Heavy-chain substitutions against the ORF6C domain-containing protein of *Moraxella bovis*

The target is an ORF6C domain-containing protein from *Moraxella bovis*, and the binder is an antibody Fv. The site poses a mixed chemical problem. A greasy loop, target I17, F18, L19 and F20, runs into a helix carrying target Y22, E23, R26, Y27 and E30, with S70, S74 and K76 nearby. A binder must cover the hydrophobic loop while also satisfying polar and charged groups beside it. Nothing here was measured at the bench: structures and binding outcomes alike are computational predictions.

Target sequence: MINHKPTLLEDPTEEPIFLFSYEVERYRKECLSQEQKDTLEKLVNEVHLNNPQKTIMDIWLALVEHCGVSNYHSIKKDNYDEVLSFLQGMIPNTQ

Starting antibody, heavy and light chains: VH: QVQLQQSGAEVKKPGESLKISCKGSGYTSTDYYIGWVRQMPGKGLEWMGIIYLEYSVTRYSPSFQGQVTISADKSISTAYMQWSSLKASDTAMYYCARTEAKRGKKKKKKVLAPFDIWGQGTMVTVSS VL: DIQMTQSPSTLSASVGDRVTITCRASQSNRDDVAWYQQKPGKAPKLLIYQGSSLQSGVPSRFSGSESGTEFTLTISSLQPDDFATYYCQQQDSNTLTFGQGTKLEIK

Residues are numbered sequentially along each chain, not by an antibody scheme. In the starting model the heavy chain does most of the work. Heavy Y33 sits centrally, contacting target L19, F20 and E23, while CDR-H2 spans the loop and helix and CDR-H3 covers target I17 to L19. Each mutant below was compared with the parent sequence, meaning the best design up to that point.

1. The first mutant joined heavy Y52->H in CDR-H2 with heavy V111->I in CDR-H3. Y52 had packed against target F18 and E23; V111 made only slight contact with target L19. With Y52->H/V111->I swapped in, the antibody was predicted to end up a stronger binder, and it became the parent sequence. H52 kept both of its predecessor's contacts, I111 still grazed L19, and heavy Y55 now also reached target F18. A smaller, polar ring may suit the place between a phenylalanine and an acid, but the two substitutions were not separated.

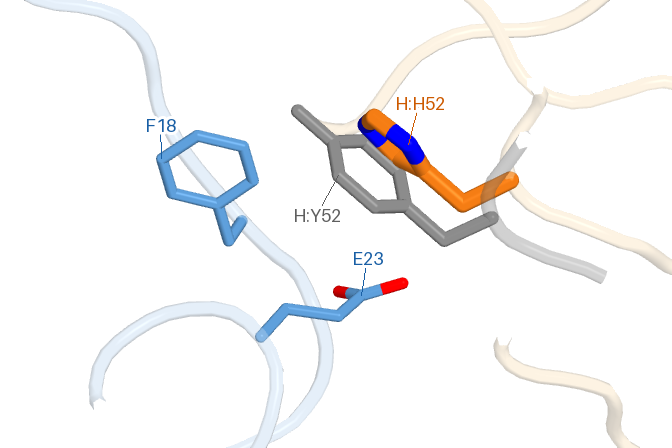
Heavy Y52->H near target F18 and E23, with the old side chain in gray, the new one in orange and the target's residues in blue. Throughout, dashed lines are the polar contacts of just the one model drawn; the text follows the consensus of the predictions, so the two can differ.

2. Heavy I111->G removed the whole side chain at the CDR-H3 position just changed, where I111 lightly touched target L19. Predicted effect on affinity: strongly detrimental. The model gave no dependable placement for this mutant, so there are no new contacts to read. Glycine offers no hydrophobic surface and makes a loop more flexible, which may matter more here than the slight contact itself.

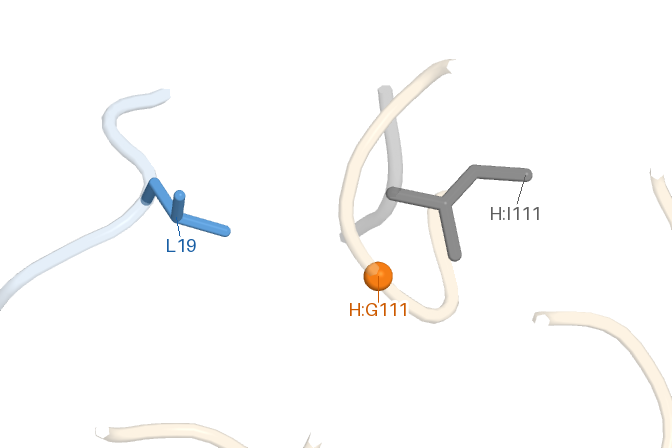
Heavy I111->G, with target L19 drawn.

3. Heavy Y33->V altered the centre of CDR-H1. Y33 packed on target L19, F20 and E23, and hydrogen-bonded to both E23 and the backbone of L19. Against the parent sequence, this mutant was predicted likely to lose on binding, by a wide margin. Its pose could not be trusted. Valine has neither an aromatic ring nor a hydroxyl, so it probably could not replace the packing or the hydrogen bonds.

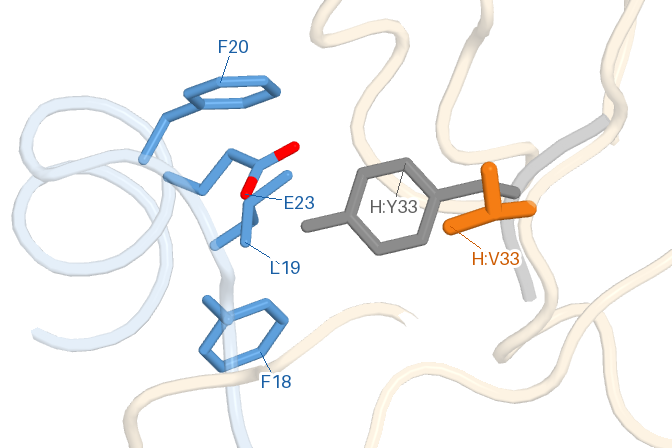
Heavy Y33->V laid onto the earlier design's pose, with target F18, L19, F20 and E23.

4. Heavy Y33->L put a larger aliphatic side chain in the same place, against the same target L19, F20 and E23. With this substitution, the complex was expected to form much less readily. Again no reliable pose emerged. Leucine is greasy enough for the loop, but it cannot hydrogen-bond through its side chain, a likely handicap beside E23.

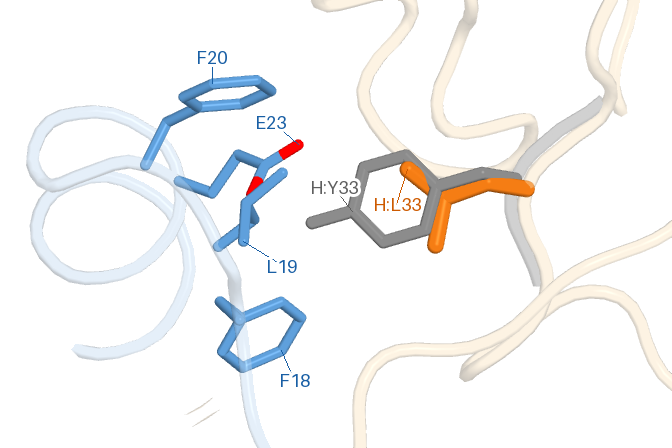
Heavy Y33->L laid onto the earlier design's pose, with target F18, L19, F20 and E23.

5. This mutant combined heavy D31->Y in CDR-H1 with heavy R59->Y in CDR-H2. D31 had hydrogen-bonded to target S70, and R59 had packed on target F20. In the prediction, D31->Y/R59->Y appeared to compromise binding, plainly though not drastically. Y31 packed on target F18 and S74 instead, while Y59 stayed on F20. Light N94 gained contact with F20, and heavy K74 came near target R26, a like charge. The lost hydrogen bond to S70 may have cost more than the new packing returned, though the pair leaves the blame unassigned.

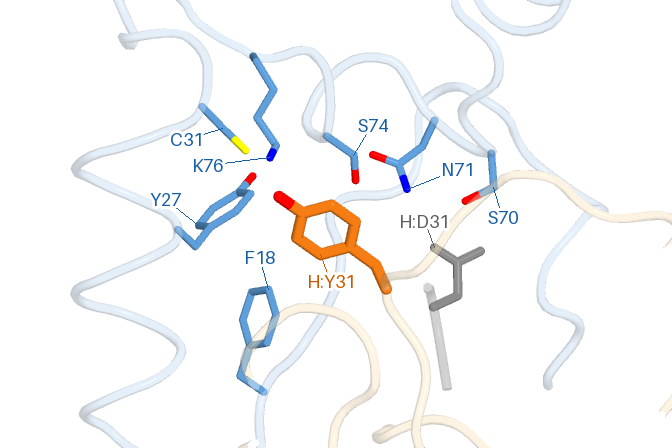
Heavy D31->Y, with target F18, Y27, C31, S70, N71, S74 and K76.

6. Heavy L112->S replaced a CDR-H3 leucine that packed on target L19. Swapped into the parent sequence, it was predicted to leave a much weaker binder. The mutant had no dependable pose. Serine is small and polar, so it probably makes a poor partner for a leucine.

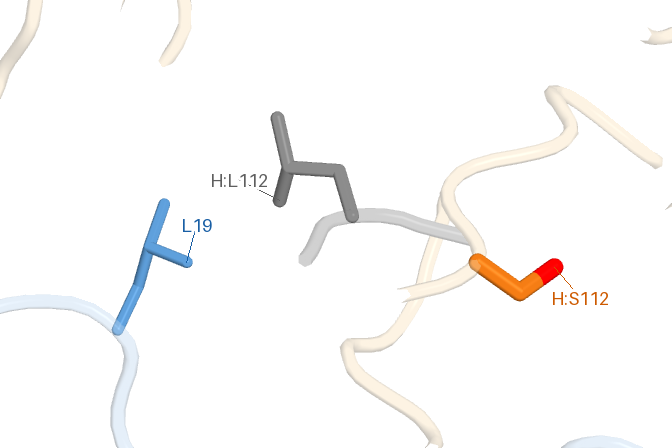
Heavy L112->S laid onto the earlier design's pose, with target L19.

7. Heavy Y55->F took only a hydroxyl from a CDR-H2 tyrosine that lay against target F18, E23, R26 and Y27. Predicted effect on affinity: strongly detrimental. No trustworthy pose was returned. The ring was kept, so the hydroxyl is the natural suspect; in the starting model it had hydrogen-bonded to the backbone of Y27, although the parent sequence showed only packing here.

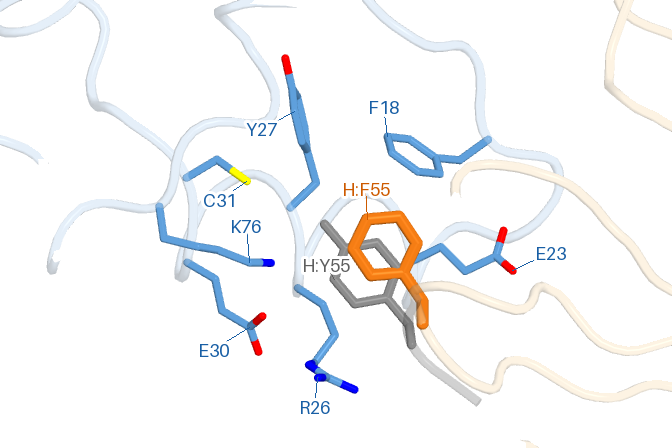
Heavy Y55->F laid onto the earlier design's pose, with target F18, E23, R26, Y27, E30, C31 and K76.

8. Heavy Y33->F made the same small deletion at the central CDR-H1 tyrosine, which both packed on and hydrogen-bonded to target L19 and E23 and also packed on F20. Against the parent sequence, the mutant was predicted likely to lose on binding, and heavily. Its pose was unreliable. Because phenylalanine keeps the ring, the result suggests that the hydroxyl's hydrogen bonds matter in their own right.

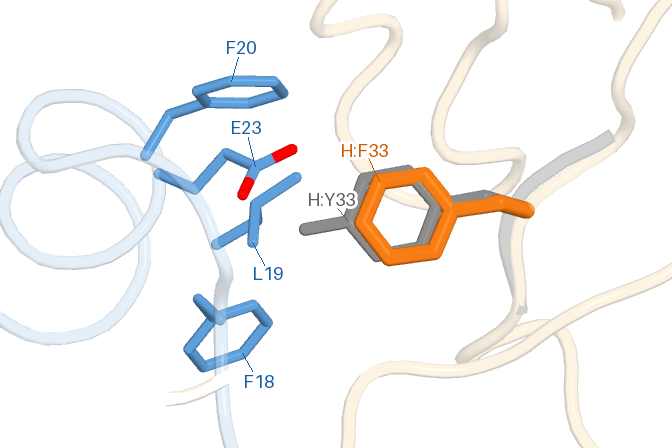
Heavy Y33->F laid onto the earlier design's pose, with target F18, L19, F20 and E23.

9. Heavy R103->F exchanged a charged CDR-H3 side chain for an aromatic one. R103 only grazed target I17. The complex was predicted to form far less readily with this substitution. With no reliable pose and so little original contact, the interface does not explain the size of the loss.

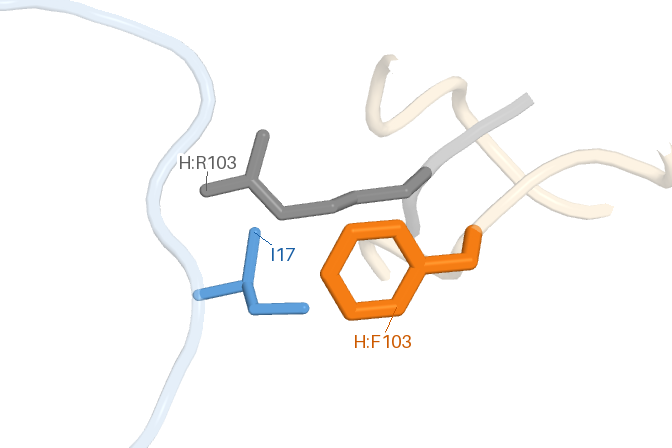
Heavy R103->F laid onto the earlier design's pose, with target I17.

10. Heavy Y33->M offered the central position a long, flexible hydrophobic side chain in place of the tyrosine against target L19, F20 and E23. In the prediction it appeared to compromise binding severely. The pose was again not dependable. Methionine can cover greasy surface, but it lacks both the ring and the hydroxyl.

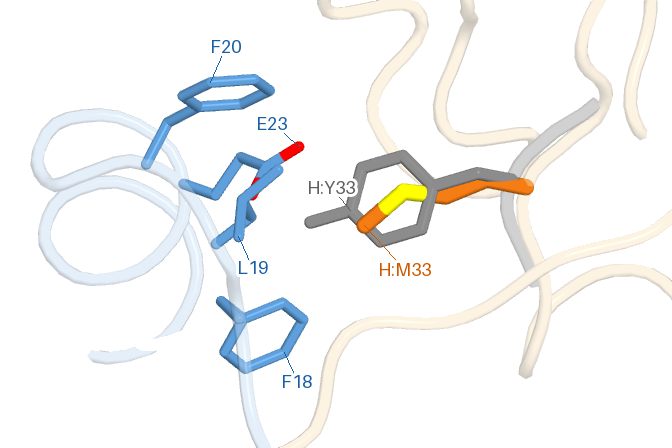
Heavy Y33->M laid onto the earlier design's pose, with target F18, L19, F20 and E23.

11. Heavy Y27->W in CDR-H1 came together with light L54->F in CDR-L2. Neither original residue had a steady contact with the target. With Y27->W/L54->F swapped in, the antibody was predicted to end up a much weaker binder. No confident placement was available, the contacts offer no explanation, and the two substitutions cannot be told apart.

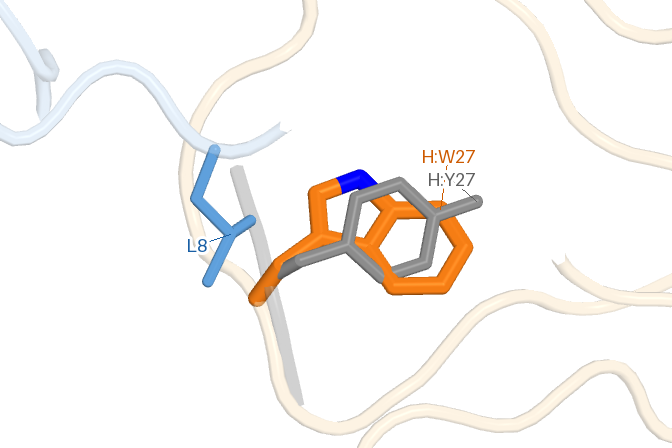
Heavy Y27->W laid onto the earlier design's pose, with target L8.

12. Heavy Y32->Q changed the CDR-H1 residue beside Y33. Y32 touched target T7 only lightly. Predicted effect on affinity: strongly detrimental. The mutant's pose was not reliable. Glutamine loses the aromatic ring, but so slight a contact does not account for so large a penalty.

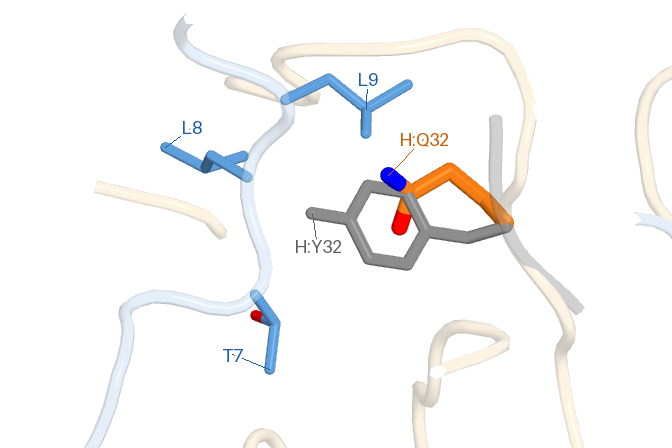
Heavy Y32->Q laid onto the earlier design's pose, with target T7, L8 and L9.

13. Heavy V57->N placed a polar amide in CDR-H2, where V57 had packed on target F20, Y22 and E23. Against the parent sequence, the mutant was predicted likely to win on binding, and it became the new parent sequence. N57 gave up F20 but kept Y22 and E23, and added a hydrogen bond to E23. Valine's side chain cannot form one, so the better match to an acidic neighbour is the probable reason.

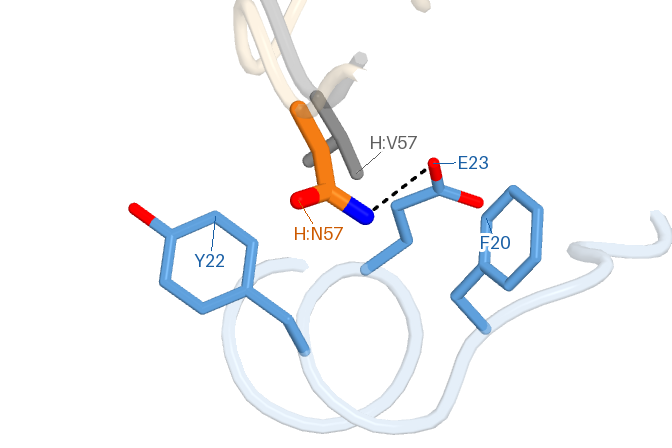
Heavy V57->N, with target F20, Y22 and E23.

14. Heavy Y27->F was joined to light S93->N in CDR-L3. Y27 had no steady target contact, and S93 only brushed target L19. With Y27->F/S93->N, the complex was predicted to form far less readily. The whole pose shifted: F27 grazed target G68, N93 held nothing steadily, heavy Y33 and I50 lost their packing on target F20, and heavy N57 lost its hydrogen bond to E23. New contacts included a hydrogen bond from heavy D31 to target S74. The loosened core plausibly explains the loss, but not which substitution caused it.

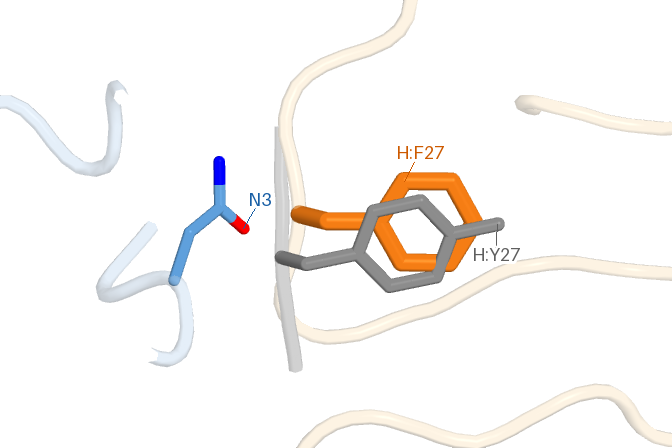
Heavy Y27->F, with the old binder laid onto the new pose and target N3 drawn.

15. Heavy R59->F replaced the CDR-H2 arginine that packed on target F20. In the prediction it appeared to compromise binding severely. No dependable pose was obtained. An aromatic ring should be able to pack on a phenylalanine, so the recorded contact does not explain the result.

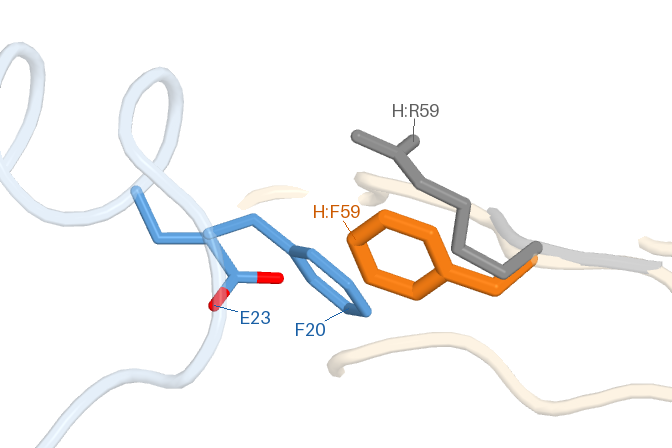
Heavy R59->F laid onto the earlier design's pose, with target F20 and E23.

16. Heavy N57->T in CDR-H2 was paired with heavy A101->Q in CDR-H3. N57 packed on target Y22 and E23 and hydrogen-bonded to E23; A101 sat against target I17, F18 and L19. With N57->T/A101->Q swapped in, the antibody was predicted to end up a much weaker binder. Its pose was not trustworthy. A longer, polar glutamine may fit badly against that greasy stretch, but the change at 57 could be equally responsible.

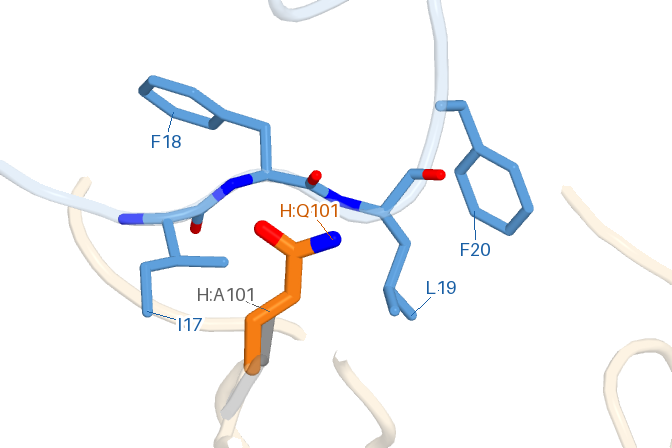
Heavy A101->Q laid onto the earlier design's pose, with target I17, F18, L19 and F20.

17. Heavy Y33->R tried a positive charge at the central position, where Y33 still packed on target L19, F20 and E23 and hydrogen-bonded to L19's backbone and to E23. Predicted effect on affinity: strongly detrimental. The pose was unreliable. Arginine could in principle attract E23, but it has no aromatic ring for the hydrophobic loop, which may be why charge alone did not suffice.

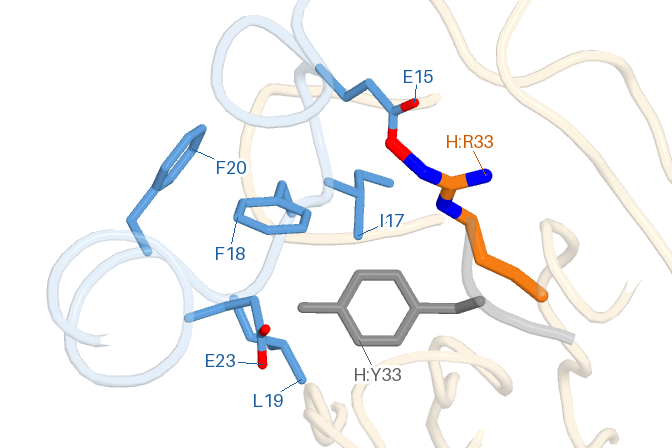
Heavy Y33->R, with target E15, I17, F18, L19, F20 and E23.

18. Heavy L112->S returned, now in the parent sequence carrying N57. L112 again packed on target L19. Against the parent sequence, the mutant was predicted likely to lose on binding, by a wide margin. S112 only skimmed L19, and the pose moved. Heavy Y55 and N57 gained hydrogen bonds to target S74 and R26, but heavy D31 lost S70, Y33 lost F20 and H52 lost E23. Losing leucine's hydrophobic contact probably weakened the hold on the loop.

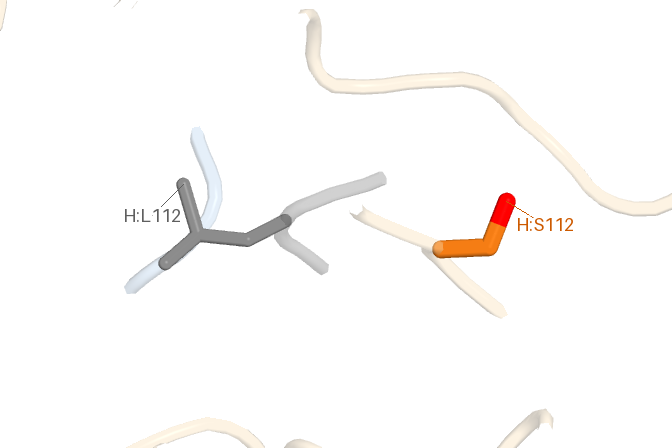
Heavy L112->S, with the old binder laid onto the new pose and no target residue close enough to be drawn.

The best design overall was therefore the mutant from paragraph 13, which carries heavy Y52->H, V57->N and V111->I and an unchanged light chain. It was predicted to bind far better than the starting antibody, through an interface modelled with moderate confidence. Whether it really binds is unknown.

Final antibody, heavy and light chains: VH: QVQLQQSGAEVKKPGESLKISCKGSGYTSTDYYIGWVRQMPGKGLEWMGIIHLEYSNTRYSPSFQGQVTISADKSISTAYMQWSSLKASDTAMYYCARTEAKRGKKKKKKILAPFDIWGQGTMVTVSS VL: DIQMTQSPSTLSASVGDRVTITCRASQSNRDDVAWYQQKPGKAPKLLIYQGSSLQSGVPSRFSGSESGTEFTLTISSLQPDDFATYYCQQQDSNTLTFGQGTKLEIK

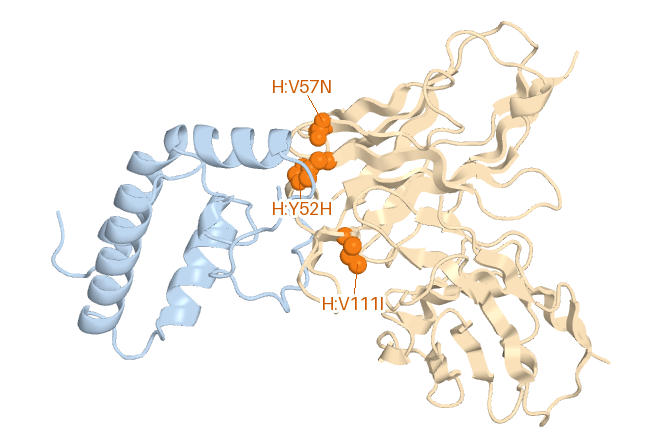
The whole final complex, with the target in pale blue, the binder in pale orange and the side chains that differ from the start as orange spheres.

What this target wants, as far as the predictions go, is a heavy chain that is greasy over the loop and polar beside the helix. Heavy 33 carries the centre, and the predictions favor tyrosine there: V, L, M, F and R all lost heavily, which suggests that ring and hydroxyl are needed together. Heavy 55 also favors tyrosine over phenylalanine. Heavy 57 favors asparagine, which can hydrogen-bond to target E23, over valine; threonine was tried only alongside A101->Q, so its own merit is open.

In CDR-H3, heavy 112 should stay hydrophobic against target L19, since serine lost heavily in two parent sequences. Heavy 111 should keep a side chain; isoleucine far outdid glycine, but its advantage over valine was never isolated. Histidine at 52 is favored only as part of the same pair.

Some cautions rest on less. Phenylalanine is best avoided at heavy 59 and 103, and glutamine at 32, though the contacts do not say why. Changes at heavy 27, 31 and 101 fared badly only in combination, so keeping the original residues there is the cautious choice, not a proven need.